Designing a nanobody against ketohydroxyglutarate aldolase

A leucine sits on a strand of the target, ketohydroxyglutarate aldolase, in a site that mixes hydrophobic side chains with glutamines. Every structure here, and every gain, loss or tie, is a computational estimate rather than a measurement.

Target, possibly one domain of the enzyme: MSGAEVHVYVITISTQHPLEPVVSELQSRGLQVKQVLAALGQVIGEGSEDVAEKLRGISAVESVDAQQQYRALDDDA

Starting nanobody: DVQLVESGGGLVQPGGSLRLSCAASGFTSRNYALGWFRQAPGKEREFIGAILLSLGITFYAVSVKGRFTISRDNSKNTLYLQMNSLRPEDTAVYYCAALFVGENGVSYQEIYWGQGTLVTVSS

Predicted complex (target, then binder):
């Protein structure tokens, strides 16, 4: 990923929306989806902070939380 | 067969702490999320938090962030829920759950449930 810092995010989806269209929209907004946990209404993905801000504008998205501890020392290049 | 057995429930006063355990066995891969749900009387089962085994990521429902912590002892196949700053509204039957997670960030198919352990928060 050149240019922008990449973080892991946990995205919480409203139970009032079908999950598949929401996942497609997350991807179209630039999220690299790593895991879909449909029973929990959670999507785990990677992206820049700019991507995360765009996702927060989606009505079906209840929260976007950075997972900073996941990328600490093990990802030091 | 996936098997989940919860323990550690009981009566605790508001502001108190309690640690729940879940003995989890029968997994043949790391394609699971292990987590906790709860169900208060007259309410639907509520997601609390989970650890995604493949990525080591923990995540929590907003209602418990900062108060509850999930940890895992790999040597004992045990999942823990540390509950701090307990409130009367945390009173519920707590369930350990294992969710099969599809390969490489794709979908899931089923949830295995434990039998539940009762936590009562009351003075």
């Amino acid at each position: 990923m050149s240019g922008a810092e990449v973080h892991v995010y946990v995205i919480t989806i409203s139970t009032q929306h079908p999950l598949e269209p929401v996942v497609s929209e997350l991807q179209s907004r630039g999220l690299q989806v790593k895991q879909v946990l449909a029973a929990l209404g959670q999507v785990i993905g990677e992206g820049s902070e700019d991507v995360a801000e765009k996702l927060r504008g989606i009505s079906a998205v209840e929260s976007v939380d950075a997972q900073q501890q996941y990328r600490a020392l093990d990802d030091d290049a | 067969d996936v098997q989940l057995v919860e323990s550690g429930g009981g009566l605790v006063q508001p502001g108190g702490s309690l640690r729940l355990s879940c003995a989890a066995s029968g997994f043949t891969s790391r394609n699971y999320a292990l987590g906790w749900f709860r169900q208060a009387p007259g309410k639907e089962r509520e997601f609390i938090g989970a650890i995604l085994l493949s990525l080591g990521i923990t995540f929590y429902a907003v209602s418990v962030k900062g108060r509850f912590t999930i940890s895992r002892d790999n040597s004992k196949n045990t999942l823990y829920l540390q509950m701090n700053s307990l409130r009367p509204e945390d009173t519920a039957v707590y369930y350990c759950a294992a969710l099969f997670v599809g390969e490489n960030g794709v979908s899931y198919q089923e949830i295995y449930w434990g039998q539940g352990t009762l936590v009562t928060v009351s003075s």

Numbering is sequential along each chain, and residues belong to the binder unless marked as the target's. Each variant is built on the running best, initially the starting nanobody, which has no reliable modelled position on the target.

1. Q: What do F59->L in CDR2 and Y108->N in CDR3 do? A: The variant scores level with the start, and neither edit is kept. L59 rests against target V10 and Q67, and N108 grazes target A38, but these contacts bring no clear advantage.

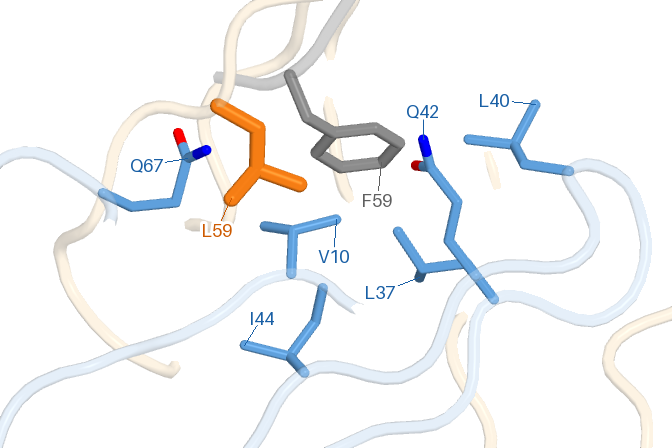
F59->L near target V10 and Q67, with the old side chain gray, the new one orange and target residues blue. Here and below, any dashes link polar atoms that lie close in one sampled model; the discussion ignores those that don't recur across predictions.

2. Q: How does Y108->V fare alone? A: It is predicted to be harmless, but gains nothing and is dropped. With either a ring or a small branched side chain here, the binder's placement remains uncertain.

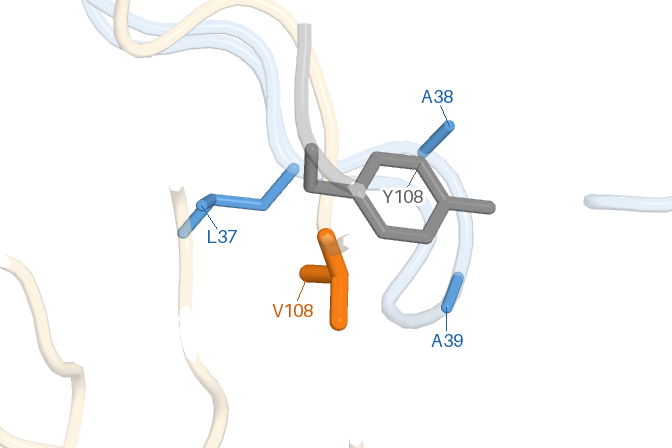
Y108->V with target L37, A38 and A39.

3. Q: What follows from G56->N and F59->W, both in CDR2? A: This is a better predicted binder and becomes the running best. A defined pose appears, with W59 covering target V10, L37, Q42 and I44 and hydrogen bonding to that glutamine. Tryptophan's broad ring and NH plausibly suit a greasy patch with a polar rim. N56 makes no lasting contact, though its effect is not isolated.

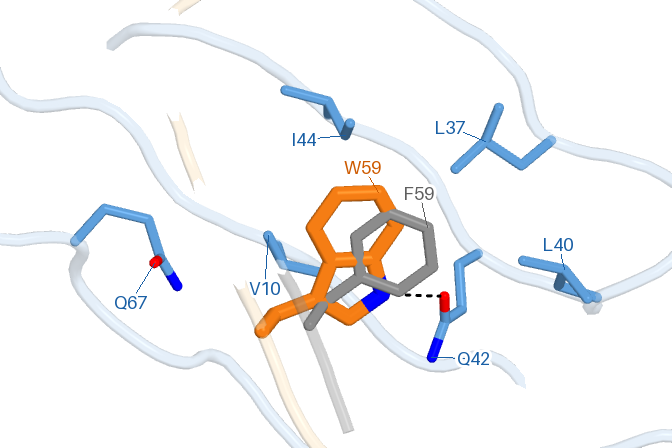
F59->W with target V10, L37, Q42 and I44.

4. Q: What about N31->M in CDR1 with N56->Y? A: The pair is computed to be unfavorable and is discarded. The pose becomes uncertain, although neither asparagine touches the target consistently, so the contacts do not explain the loss.

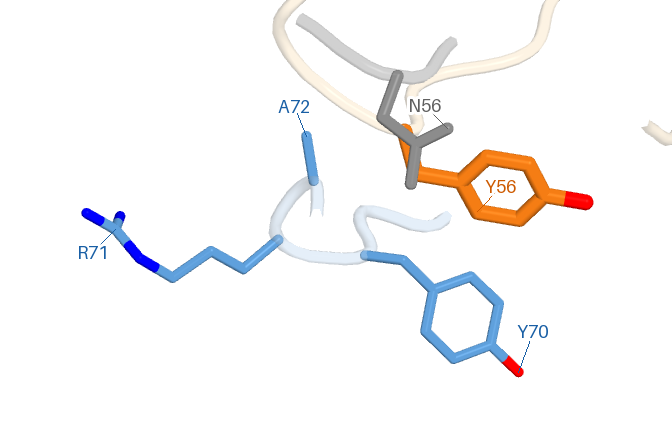
N56->Y with target Y70, R71 and A72.

5. Q: How do the CDR3 edits L99->I and S107->F compare? A: They outperform the running best in silico, and both carry forward. Position 99 stays against target L40. Where serine meets only target V36, F107 also reaches target L19, E20 and V23, probably burying more surface between strand and helix. The pose shifts too, bringing Q109 against target L37 and into a hydrogen bond with the backbone of target V36.

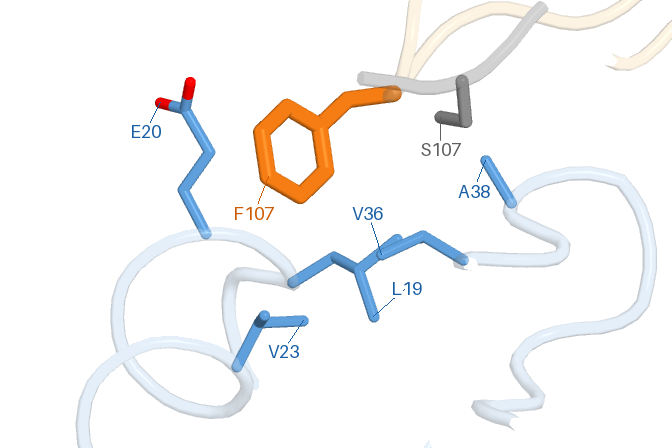
S107->F with target L19, E20, V23 and V36, the old binder overlaid on the new pose.

6. Q: What happens with L52->D in CDR2 plus V101->T and N104->Q in CDR3? A: The variant scores below the running best and is set aside. In a shifted pose, D52 gains a hydrogen bond to target Q35 but lacks leucine's contact with target I44. T101 loses valine's hold on target Q35, and position 104 stays unengaged. Lost packing may outweigh the new bond.

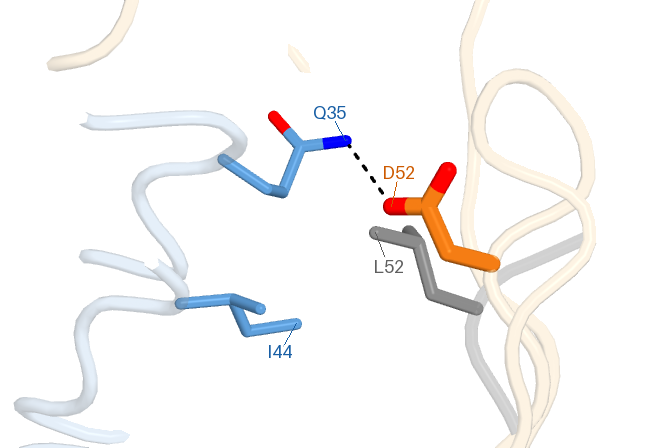
L52->D with target Q35 and I44.

7. Q: Where do I99->M and I111->Y in CDR3 lead? A: To a far poorer predicted binder, so both isoleucines stay. They lie against target L40 and A39 respectively, and replacing them leaves no dependable pose. Longer or bulkier side chains may fit badly here, but either edit could be responsible.

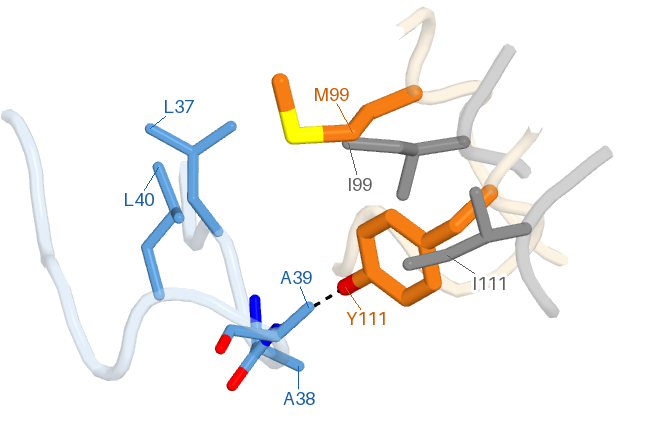
I99->M and I111->Y with target L37, A38, A39 and L40.

8. Q: What if L52->D and N104->Q come with Q109->K in CDR3? A: The combination is predicted to be helpful and becomes the running best. As the pose shifts, D52 bonds to target Q35 while retaining target I44, and the previously idle position 104 meets target V23 and hydrogen bonds to target Q27. S54 and L55 also engage target Q35. K109 still touches target A38 but gives up glutamine's bonds to the target backbone. The contrast with variant 6 suggests that the shared edits depend on keeping V101, adding K109, or both.

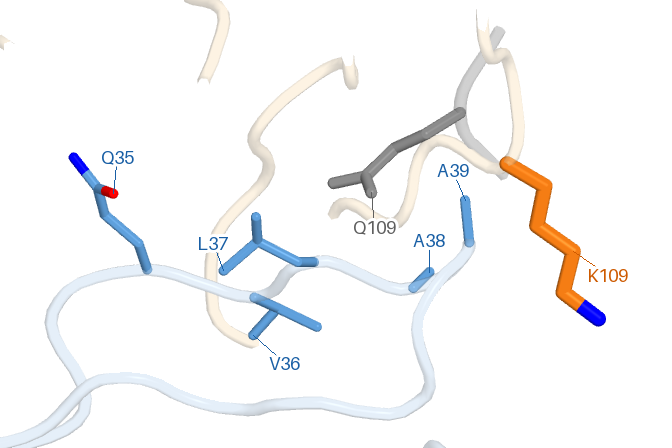
Q109->K with target V36, L37, A38 and A39.

9. Q: How does CDR3 take V101->W, G102->L and Y108->F? A: The variant underperforms in silico and is dropped. Positions 101 and 108 keep their partners, but the backbone hydrogen bond between G102 and target V36 disappears, and Q104 leaves target V23 and Q27. Glycine may permit a close approach that leucine obstructs.

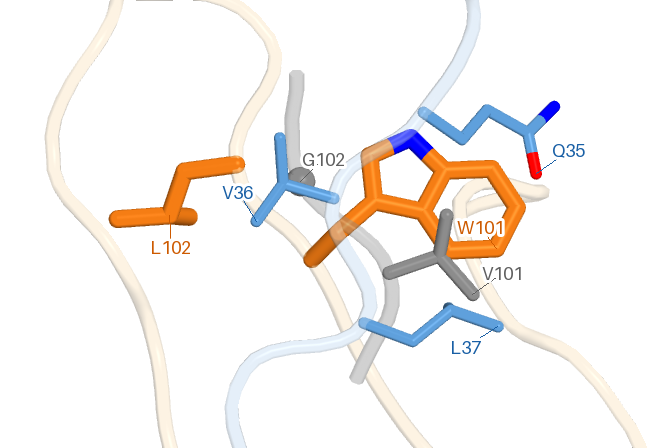
V101->W and G102->L with target Q35, V36 and L37.

10. Q: What comes of A33->G in CDR1 with G102->T? A: The pair is predicted to be very harmful and is not kept. Beforehand, A33 skims target L37 and G102 bonds to target V36; afterwards the binder cannot be placed reliably. This again fits a need for glycine at 102, although neither variant changes it alone.

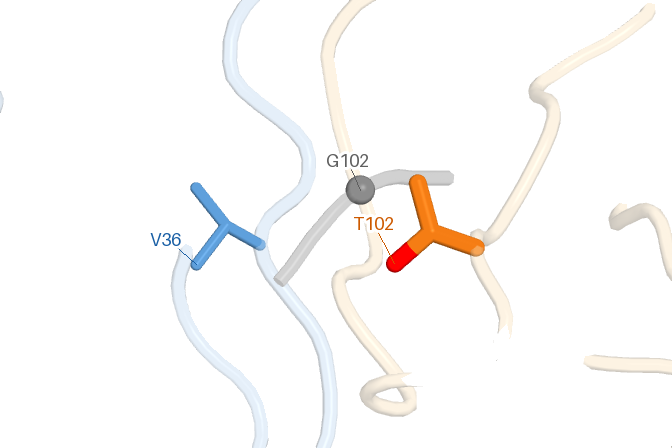
G102->T with target V36, the variant overlaid on the earlier pose.

11. Q: What is the effect of W59->F, Q104->D and Y108->G? A: The variant scores far below the running best, which stands. No trustworthy pose remains. The edits remove the side chains that hydrogen bond to target Q42 and Q27, along with a tyrosine brushing target A38 and A39, so several losses may add up.

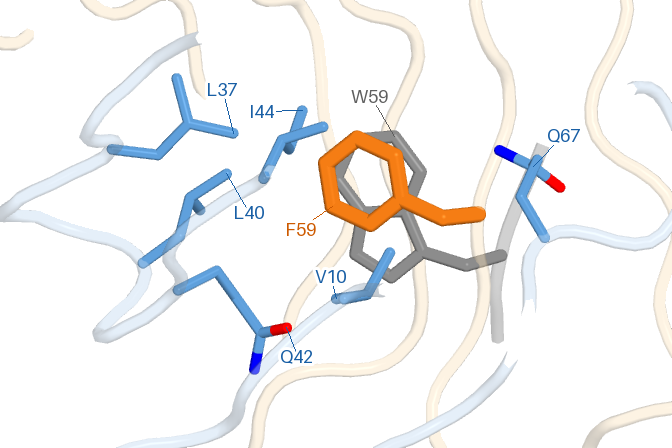
W59->F with target V10, L37, Q42 and I44.

12. Q: How do D52->P and V101->D fare? A: They are computed to be unfavorable and are left behind. P52 keeps target I44 but loses the bond to target Q35, as does S54. D101 trades contact with target L37 for a hydrogen bond to the backbone of target V36. As in variant 6, a polar residue seems a poor substitute for V101.

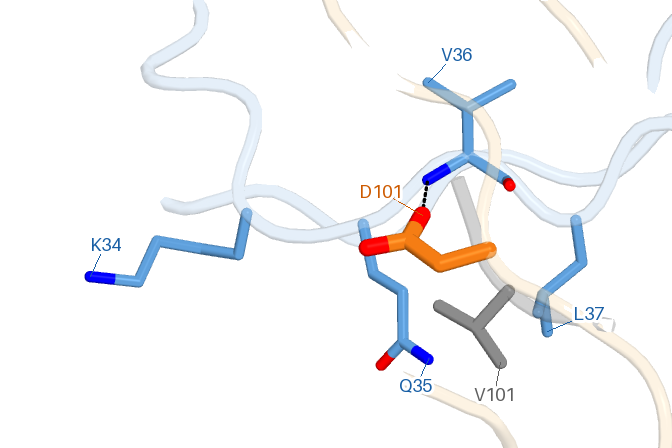
V101->D with target Q35, V36 and L37.

13. Q: What does W59->F do by itself? A: It gives a poorer predicted binder, so tryptophan stays. Phenylalanine touches target V10, L40 and Q42, but loses target L37 and I44 and cannot donate the hydrogen bond. This isolates the position and suggests that tryptophan's reach, its NH, or both matter.

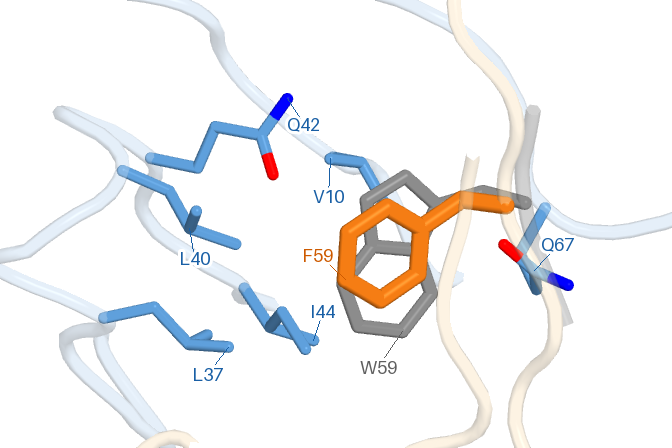
W59->F with target V10, L37, L40, Q42 and I44.

14. Q: And if I57->V in CDR2 accompanies W59->F? A: The variant underperforms heavily in silico and is discarded. F59 behaves as before, while the shorter V57 keeps target I44 and Q67 but no longer reaches target V8. The steeper fall than in variant 13 suggests that isoleucine's extra carbon matters, at least alongside F59.

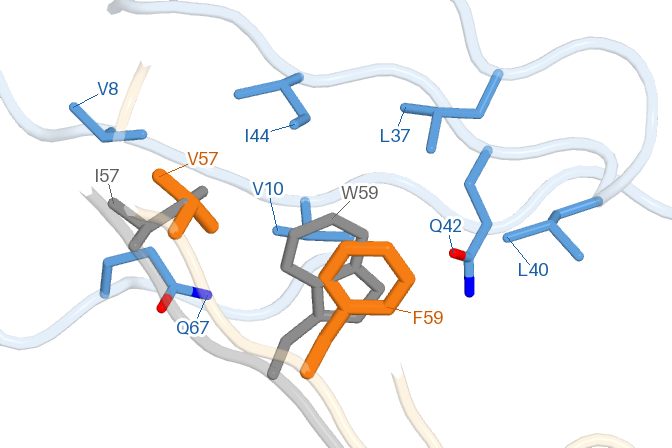
I57->V and W59->F with target V8, V10, I44 and Q67.

15. Q: What results from Q104->G and Y108->S? A: The pair is predicted to be harmful and is dropped. Position 108 still grazes target A38 and A39, but G104 loses target V23 and Q27. The G102 backbone bond and the V101 contact with target L37 also go, so Q104 may help hold the loop in place.

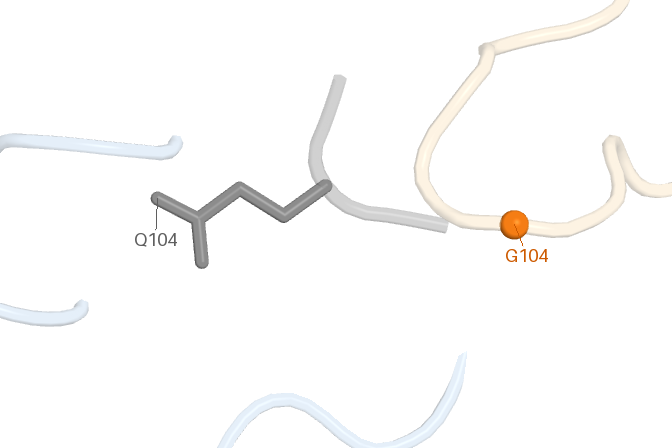
Q104->G, the old binder overlaid on the new pose, with no target residue near enough to draw.

16. Q: How does L55->M in CDR2 compare? A: It scores above the running best and replaces it. M55 keeps leucine's contacts with target K34, Q35 and I44, adds target V8, and gains a backbone hydrogen bond to target Q69. The longer, flexible side chain apparently fits well enough to offset losing the bond between D52 and target Q35.

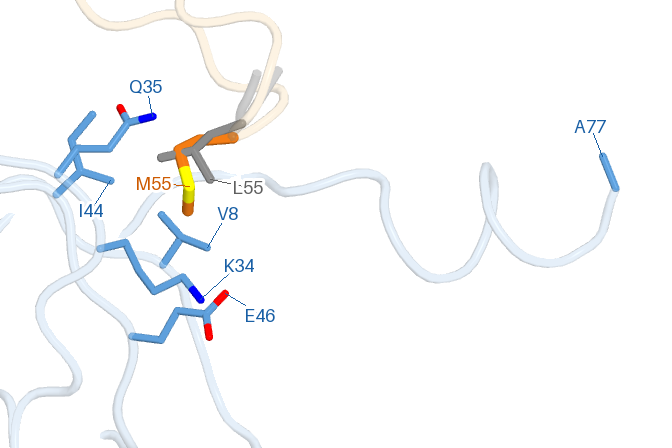
L55->M with target V8, K34, Q35 and I44.

17. Q: What do R30->N and A33->V in CDR1 do with G105->S in CDR3? A: They are computed to be about neutral and are not adopted. Positions 30 and 105 remain without stable partners. V33 sits more firmly on target L37, but M55 loses target Q35 and K109 loses target A38, perhaps cancelling the gain.

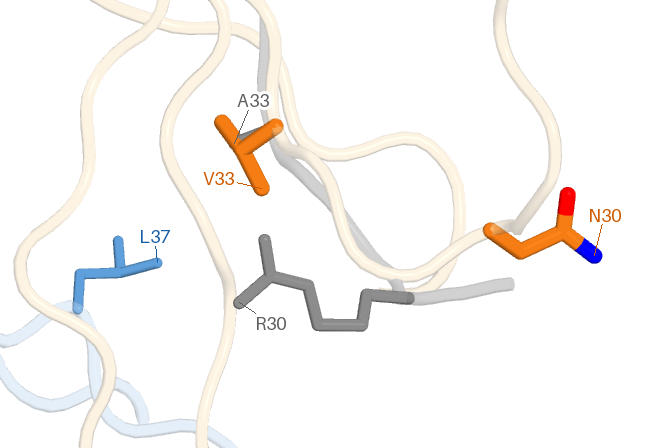
A33->V and R30->N with target L37.

The overall best is variant 16, carrying L52->D, L55->M, G56->N, F59->W, L99->I, N104->Q, S107->F and Q109->K. It is a far better predicted binder than the start, with moderate confidence in its modelled interface.

Its sequence: DVQLVESGGGLVQPGGSLRLSCAASGFTSRNYALGWFRQAPGKEREFIGAIDLSMNITWYAVSVKGRFTISRDNSKNTLYLQMNSLRPEDTAVYYCAAIFVGEQGVFYKEIYWGQGTLVTVSS

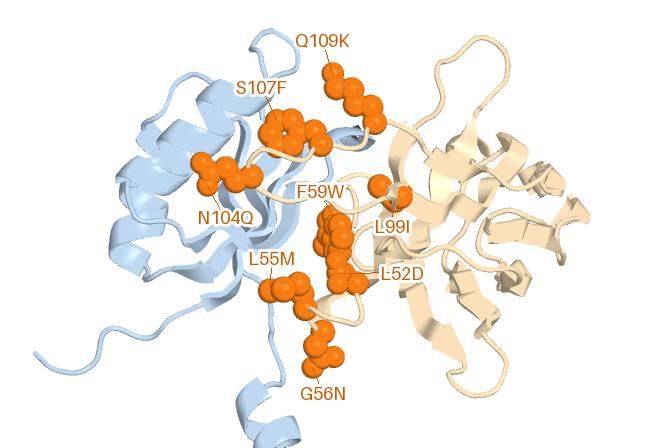
The final complex, with the target pale blue, the binder pale orange and side chains that differ from the start as orange spheres.

The predictions favor hydrophobic coverage of the target's strands, edged with hydrogen bonds. In CDR2, the best-supported choices are tryptophan at 59 over target V10, L37 and I44, bonding to target Q42, and methionine at 55 and isoleucine at 57, both long enough to reach target V8.

In CDR3, where the evidence comes from combined edits, they favor an aromatic residue at 107 between the target's helix and strand, glutamine at 104 for target Q27, valine at 101, and glycine at 102 beside the backbone of target V36. Isoleucines at 99 and 111 suit target L40 and A39, with framework F37 and F47 also covering that leucine. The predictions argue against shrinking 57, 59 or 104, making 101 polar, giving 102 a side chain, or lengthening 99 and 111 together.